Scientist: The target is a YjfI family protein from Gammaproteobacteria.

Target sequence: MSNSKKESSWNTSSLYDSLKETELFASGLAAIELIDGVEPAIHITMKEYGDLPIFLTVSGDQIIAESVLWSVSEVKDVAGFNEAILRTHKYFPLSTICLDQMGSNGDYYQMFGALSSTSLIQNVVFEIEVLASNVIQATEAYGEFLNISVEAS

Starting minibinder: MKLTPEELLEVLEELKEEALEAEDWKTFMKILAEMFRVLKSNGYSILEAAEYFEENGFDVLIDHFYEKFLPPNYFFR

Folding the sequences together gives this model.
Amino acid sequence: MSNSKKESSWNTSSLYDSLKETELFASGLAAIELIDGVEPAIHITMKEYGDLPIFLTVSGDQIIAESVLWSVSEVKDVAGFNEAILRTHKYFPLSTICLDQMGSNGDYYQMFGALSSTSLIQNVVFEIEVLASNVIQATEAYGEFLNISVEAS
Amino acid sequence: MKLTPEELLEVLEELKEEALEAEDWKTFMKILAEMFRVLKSNGYSILEAAEYFEENGFDVLIDHFYEKFLPPNYFFR
Repeated sequence: MSNSKKESSWNTSSLYDSLKETELFASGLAAIELIDGVEPAIHITMKEYGDLPIFLTVSGDQIIAESVLWSVSEVKDVAGFNEAILRTHKYFPLSTICLDQMGSNGDYYQMFGALSSTSLIQNVVFEIEVLASNVIQATEAYGEFLNISVEAS
Repeated sequence: MKLTPEELLEVLEELKEEALEAEDWKTFMKILAEMFRVLKSNGYSILEAAEYFEENGFDVLIDHFYEKFLPPNYFFR
């Protein structure tokens, strides 16, 4: 194991403690909450993005920042949509789109980004802001595949 | 007269490069979204728009995002 770099790493609670002191959260542009439990999570509300929720967790060596996009039930032509995502998600930098199961509620598309658990706090903030922007823009970009009950804003 | 889709995309690419120079990542991302919208409003599917971007070299603009806007040591401390 190399010791040429700092060896400190975040867990979810220590990441929360540091994030809440950054300008994004201290200014009130976004809200942040620690959800305690067996597996704690950070819940963020991005007020400038229509109160978009973003969740952060630290899992071993990774920080995962994620936001839910749409349930599969809201998507026209799921096979075509999946191919479109695979060919085009690269145009949303620092974020990717996956299909994941959310308990008994079925499958949902999610957008997420991953950072090292040793990332500088300003890099975590940047990932959060870029993810929020990407979610909004992805909703517009992929709107042709969404049912009319989905509202972009 | 209105611009052709190709002409409008070239204008947007110029504005996108200006956003890179100004270090304005939010404007850069909004312009990228607008480039997709231009093609979609002219009958392209998202897949056809992506093919257009690759054929016209627009996919390298994401590399420009990484070069210009990533904070120092973003992937490593």

Colleague: Every structure and binding outcome here is a prediction, and nothing is measured.

Scientist: The first design combines I46L and E54D in helix 3 with F75N and R77T in the tail. Binder I46 rests on target T88 and F145 and hydrogen-bonds to E144, E54 pairs with target K90, F75 grazes L94 and S116, and R77 reaches S8, T118 and S119. Which way does this push predicted binding?

Colleague: Sharply downward. No reliable bound arrangement emerges, so no single mutation can be blamed. The starting design remains the incumbent.

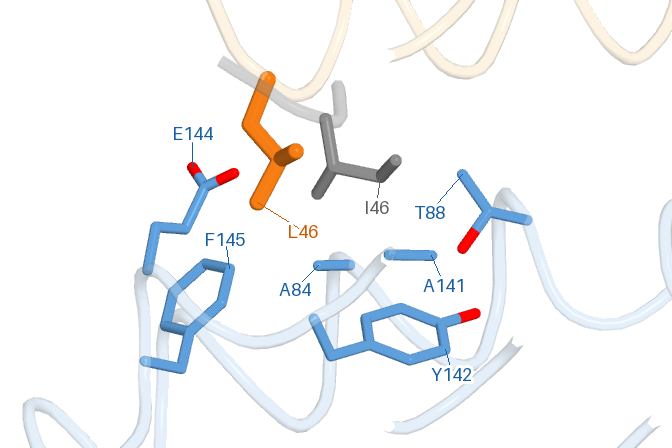
I46L near target T88, E144 and F145, overlaid on the earlier pose, with the old side chain gray, the new one orange and target residues blue. Throughout, dashed lines are the polar contacts of just the one model drawn; the discussion ignores those that don't recur across predictions.

Scientist: Take K30S in helix 2 and F53Q in helix 3. K30 brushes target Q137, and F53 lies against Y91. Is this design predicted to bind less well?

Colleague: Yes, far less well, and its placement is uncertain. Losing aromatic contact with target Y91 is a plausible cause, though F53Q is not isolated.

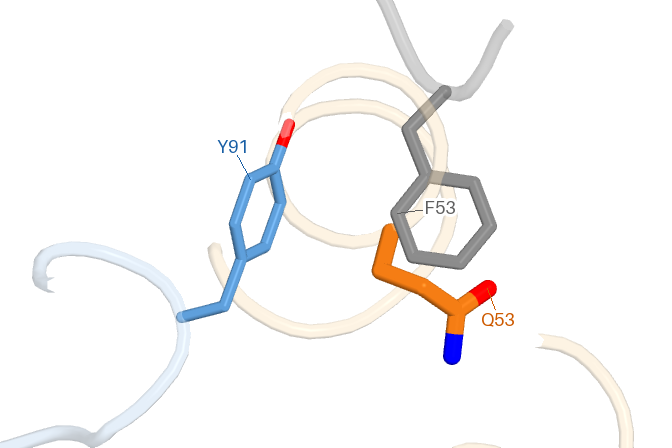
F53Q beside target Y91, overlaid on the earlier pose.

Scientist: Next are K26E in helix 2 and P72E in the tail. K26 skims target Y49 and E129, and P72 skims L120 and N123. Is the prediction better, worse or a tie?

Colleague: Better. Binder E26 hydrogen-bonds to target Y49, while E72 stays peripheral. That bond may help, but the mutations share the credit, and both carry forward.

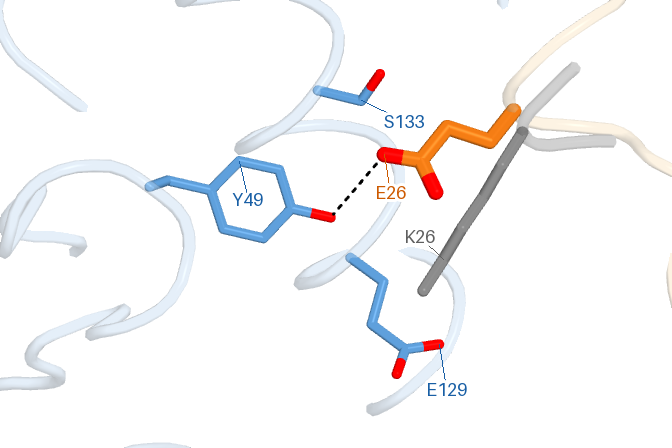
K26E with target Y49, E129 and S133.

Scientist: P5E changes a helix 1 residue with no lasting target contact. Is it favourable or unfavourable for predicted binding?

Colleague: Favourable, so it joins the incumbent. E5 makes no steady contact either. Binder D59 and P71 gain contact with target Y91 and N123, while E26 loses its bond to Y49, M29 leaves V130, and K40 loses its bond to A141. These shifts don't explain the gain.

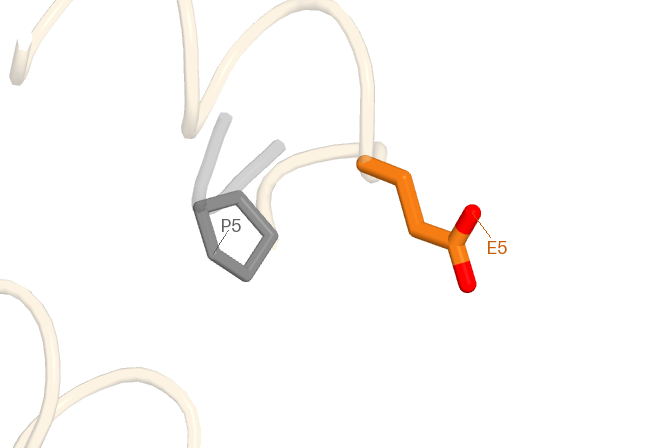
P5E, with the old binder overlaid on the new pose and no target residue close enough to draw.

Scientist: M29, in helix 2, now leans on target P93. Is modelled binding preserved, improved or reduced after M29K?

Colleague: Preserved. The lysine lies along target S133 and Q137 and hydrogen-bonds to N134 and Q137. These polar contacts may only offset the lost hydrophobic one. The incumbent stays.

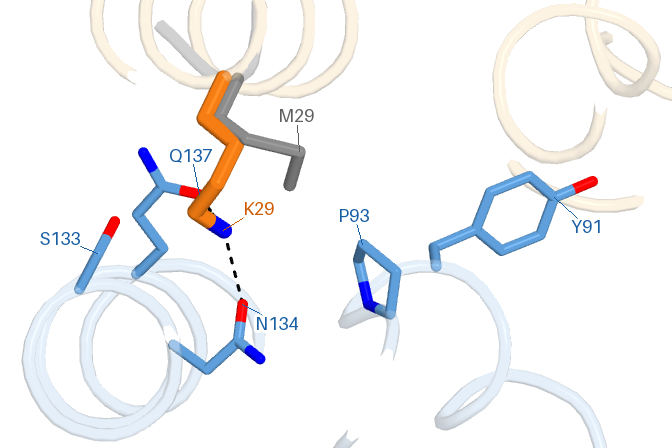
M29K among target P93, S133, N134 and Q137.

Scientist: Now M29K comes with E26R and K30E in helix 2 and F69L in helix 4. Besides M29 on target P93, E26, K30 and F69 lightly touch Y49, Q137 and F126, respectively. Where does predicted binding go?

Colleague: Upward, and all four carry forward. R26 forms a salt bridge with target E129, K29 makes the same polar contacts, and E30 and L69 remain marginal. Binder R37 and L70 also gain contact with target E140 and F126. Since M29K alone is neutral, the salt bridge is an appealing explanation, but it is not isolated.

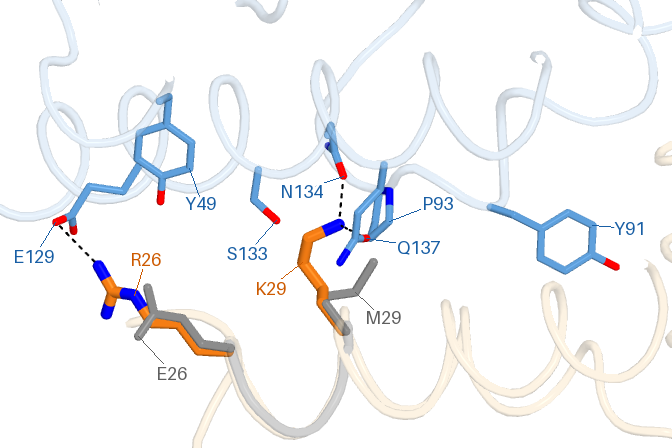
M29K and E26R with target Y49, E129, S133, N134 and Q137.

Scientist: Consider K29R, A50G, E54D and F65Y. K29 bonds to target N134 and Q137, A50 in helix 3 grazes T88 and Y91, E54 pairs with K90, and F65 in helix 4 nestles against P93, L94 and F126. Is predicted binding weaker than the incumbent's?

Colleague: Yes, weaker. R29 trades those bonds for one to the target's Y91 backbone, and Y65 loses F126. D54 keeps the salt bridge and adds a bond to Y91. G50 stays marginal, though glycine can loosen a helix. Any of these could contribute.

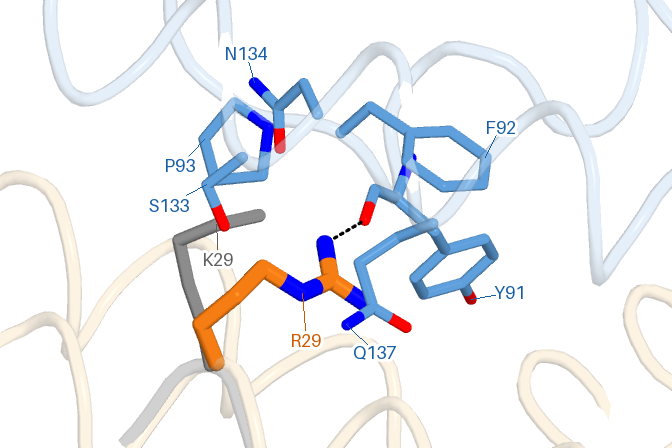
K29R with target Y91, N134 and Q137.

Scientist: What about R26E, I46T, A50M and F65Y? R26 pairs with target E129, I46 contacts T88, Y142 and E144, A50 is near T88 and Y91, and F65 meets P93, L94 and F126. How would you tag the prediction?

Colleague: Much worse. T46 adds hydrogen bonds around target A141 and E144, and M50 presses against T88, Y91 and F92. However, the E129 salt bridge disappears, position 46 leaves T88, and Y65 again misses F126. The new contacts apparently fail to compensate.

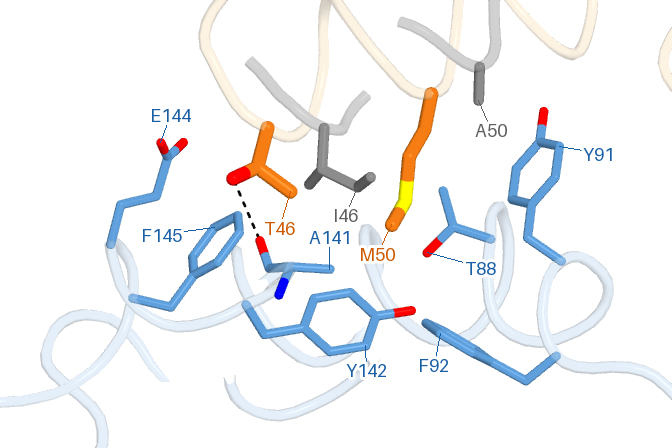
I46T and A50M with target T88, Y91, F92 and E144.

Scientist: Take F65Y alone, at that same patch of target P93, L94 and F126. Does the prediction count it as favourable or unfavourable?

Colleague: Unfavourable. Y65 keeps P93 and L94 but loses F126, although binder I62 picks up P93. The added hydroxyl probably suits this hydrophobic patch poorly, which may also account for part of the previous two losses.

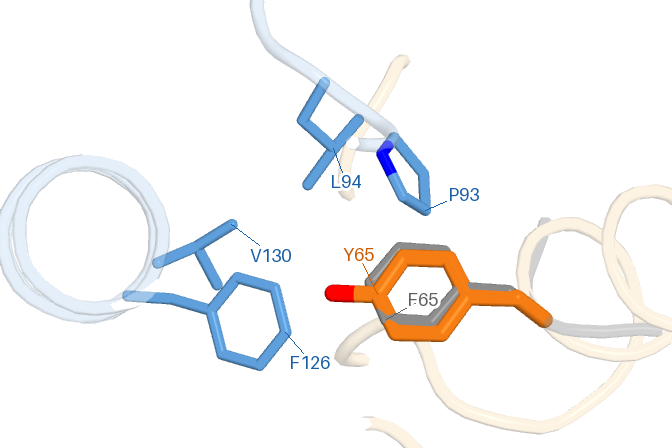
F65Y with target P93, L94, F126 and V130.

Scientist: Next come W25S, I46S, L47F and Y66L. W25 in helix 2 covers target F126, E129, V130 and S133. In helix 3, I46 contacts T88 and Y142, and L47 contacts A84 and R87. Y66 in helix 4 rests on P93 and L94 and bonds to the L94 backbone. Is predicted binding preserved, improved or reduced?

Colleague: Greatly reduced. S25 retains only target F126, S46 only bonds to E144, F47 keeps only R87, and L66 scarcely reaches L94. Binder R26 also loses its salt bridge. Lost hydrophobic coverage is the likely cost.

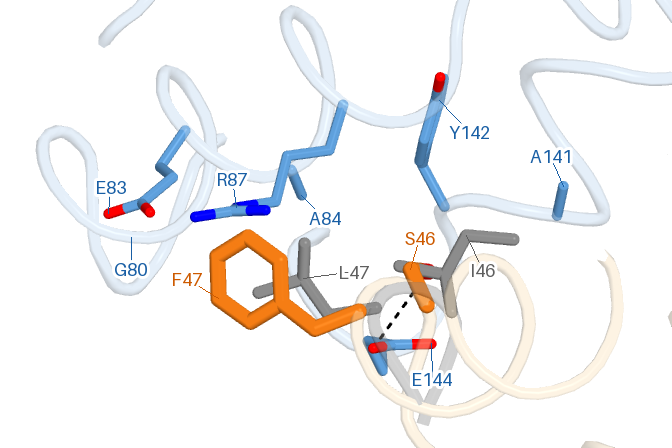
I46S and L47F with target A84, R87, Y142 and E144.

Scientist: S45T alters the loop before helix 3, and L69F restores a phenylalanine. S45 and L69 just brush target E144 and F126, respectively. Which way does modelled binding move?

Colleague: It stays about level, so the incumbent stands. Both new residues remain peripheral, which probably explains the tolerance, although binder L70 loses target F126.

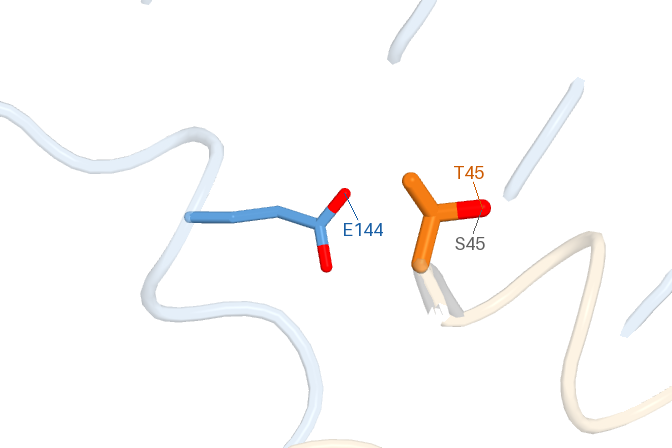
S45T beside target E144.

Scientist: Now K29Q, A50T, F53Y and L70W. K29 bonds to target N134 and Q137, A50 skims T88 and Y91, F53 meets Y91, and L70 in the tail touches L94 and F126. Is this one expected to bind less well?

Colleague: Yes, by a wide margin. Q29 still forms hydrogen bonds, and T50 and Y53 both contact target Y91. But W70 misses F126, and binder Y74 loses L94, L115 and its bond to E127. The bulky tryptophan may be displacing the tail.

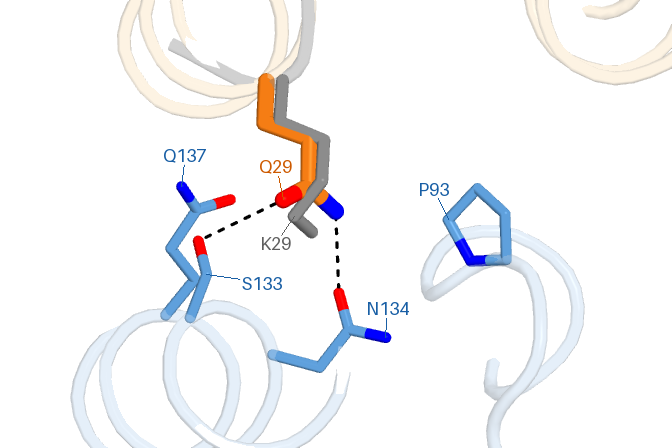
K29Q with target S133, N134 and Q137.

Scientist: Another design has K29R, S41E, S45T and E67D. K29 engages target S133, N134 and Q137, and S45 grazes E144. S41 in helix 2 and E67 in helix 4 have no steady contacts. Better, worse or tied, as predicted?

Colleague: Worse. T45 settles against target E144, while E41 and D67 stay clear. R29 keeps N134 but loses the bonds to Q137, and binder R37 loses some contact with E140. Arginine may fit this spot less neatly than lysine, though it is never changed alone.

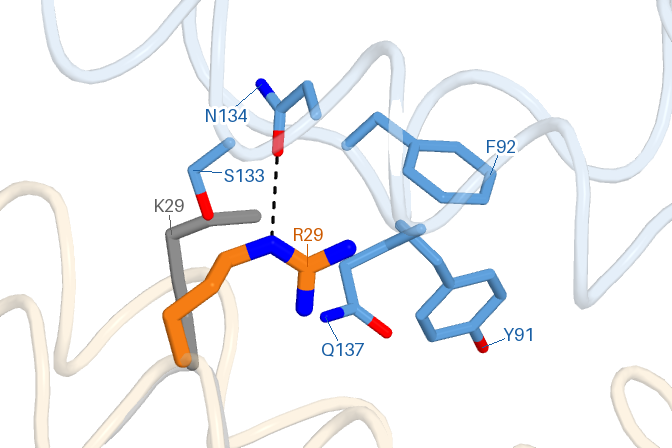
K29R with target S133, N134 and Q137.

Scientist: Consider R37H, K40R, L47A and L70F. In helix 2, R37 forms a salt bridge with target E140 and K40 bonds to its backbone. L47 sits against A84 and R87, and L70 against L94 and F126. Favourable or unfavourable in the prediction?

Colleague: Strongly unfavourable, with no dependable bound arrangement to inspect. Mostly neutral histidine would be a poor partner for glutamate, and alanine would cover less than leucine, but those are guesses from chemistry.

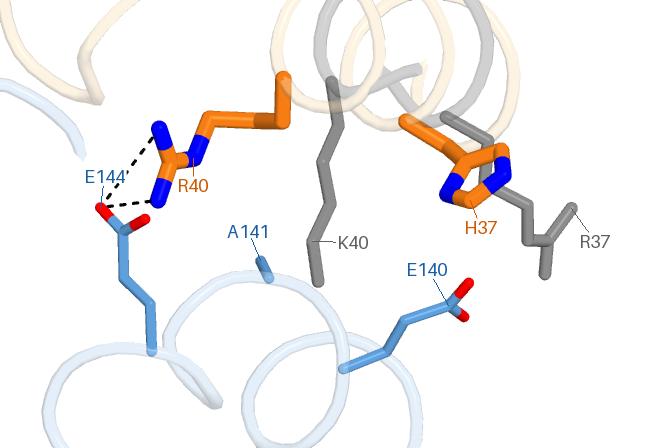
K40R and R37H near target E140, A141 and E144.

Scientist: Then K29R, Y66F, L70F and Y74S. K29 bonds to target N134 and Q137, Y66 bonds to the L94 backbone, and L70 touches L94 and F126. Y74 in the tail spans L94, L115, N123 and F126 and bonds to E127. Does predicted binding hold, rise or fall?

Colleague: It falls a long way. F70 and S74 have no steady target contact, and F66 gains F126 but lacks the hydroxyl to bond with L94. R29 again loses its Q137 bonds, and R26 swaps target E129 for E48. Losing the tail's grip probably matters considerably.

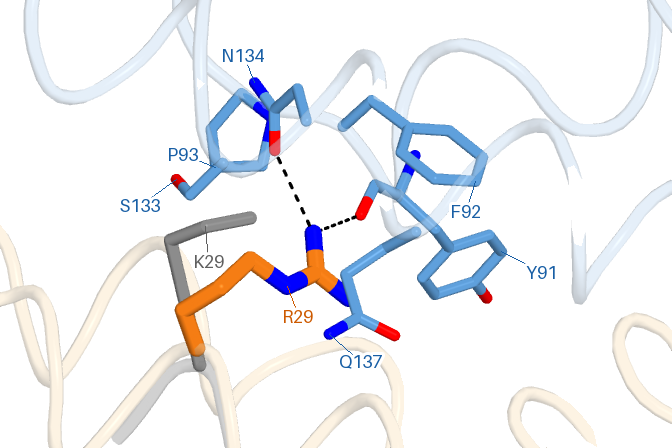
K29R with target Y91, S133, N134 and Q137.

Scientist: Next are F36Y, A50E, F65M and R77Q. F36 in helix 2 lies on target Y91, A50 skims T88 and Y91, F65 meets P93, L94 and F126, and R77 now only grazes S116 and T118. In which direction does predicted binding go?

Colleague: Down. E50 gains a salt bridge with target K90, and Q77 reaches L120. But binder Y36 and D59 lose Y91, and M65 loses L94. Like tyrosine, methionine covers only part of phenylalanine's patch, which may contribute.

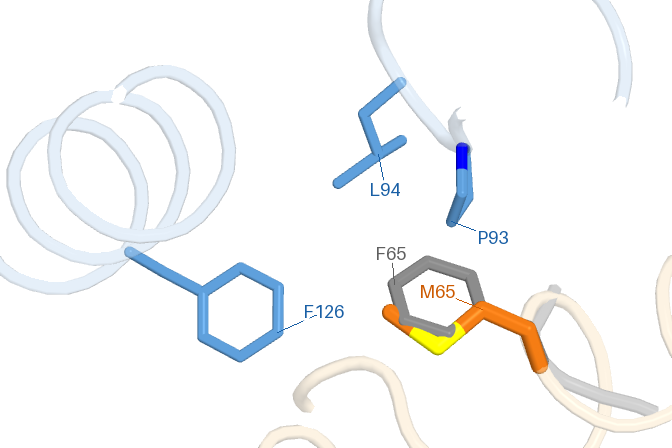
F65M with target P93, L94 and F126.

Scientist: Take K29E, E30S, F53L and I62Q. K29 bonds to target N134 and Q137, E30 brushes Q137, and both F53 and helix 4's I62 rest on Y91. Does the prediction show weaker binding?

Colleague: Yes, much weaker. E29 bonds only to target S133, S30 and L53 lose contact, and Q62 turns to the K90 backbone. Binder D59 also leaves Y91. Uncovering that tyrosine is a likely cost, alongside the charge reversal at 29.

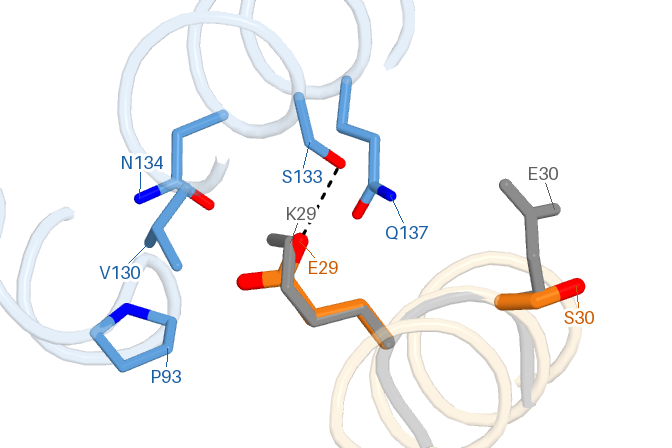
K29E and E30S with target S133, N134 and Q137.

Scientist: And I62V alone, shortening that isoleucine against target Y91: is the prediction better, worse or a tie?

Colleague: A tie. Valine still reaches Y91, so the missing carbon seems dispensable. The incumbent keeps I62.

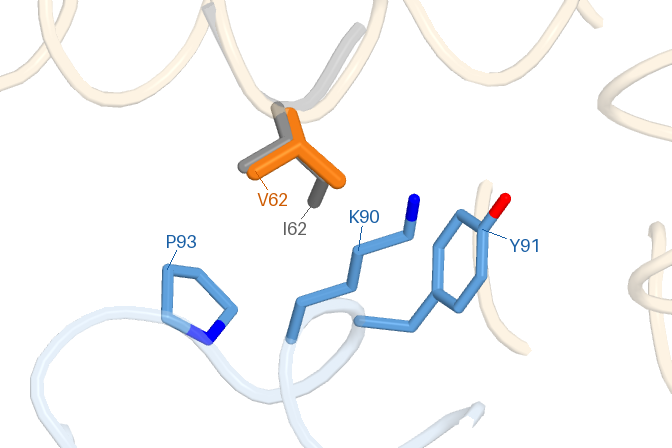
I62V with target K90, Y91 and P93.

Scientist: Which design is best overall?

Colleague: The sixth, which differs from the start by P5E, K26R, M29K, K30E, F69L and P72E. It is predicted to bind far better than the starting design, with a confidently modelled interface.

Final sequence: MKLTEEELLEVLEELKEEALEAEDWRTFKEILAEMFRVLKSNGYSILEAAEYFEENGFDVLIDHFYEKLLPENYFFR

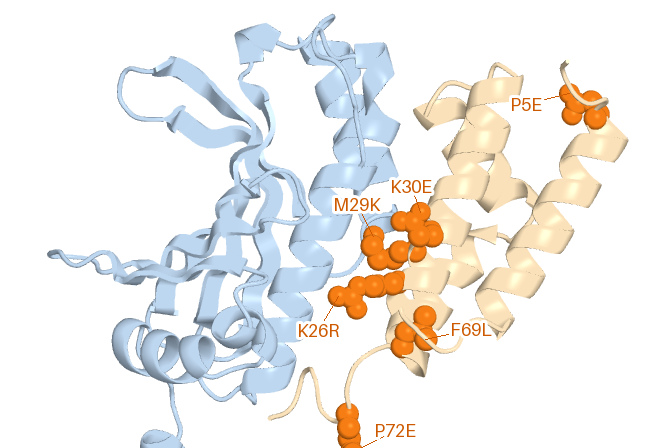
The final complex, with the target pale blue, the binder pale orange and side chains that differ from the start as orange spheres.

Scientist: What does this target want from a binder?

Colleague: The predictions favour hydrophobic coverage edged with polar partners. Target P93, L94 and F126 suit phenylalanine at binder position 65, supported by W25, L70 and the tyrosines at 66 and 74, which also hydrogen-bond to L94 and E127. Target Y91 suits F36, F53 and isoleucine or valine at 62, while I46 and L47 cover the surface around T88 and R87.

Around these, the favoured design pairs binder R26 with target E129, R37 with E140 and E54 with K90, and places K29 by N134 and Q137. Away from the target, glutamate at 5 is predicted to help, for unclear reasons.

The predictions argue against tyrosine at 65 and, less certainly because those mutations come in groups, against aromatics at 70, arginine at 29, and small or polar replacements for the hydrophobic anchors.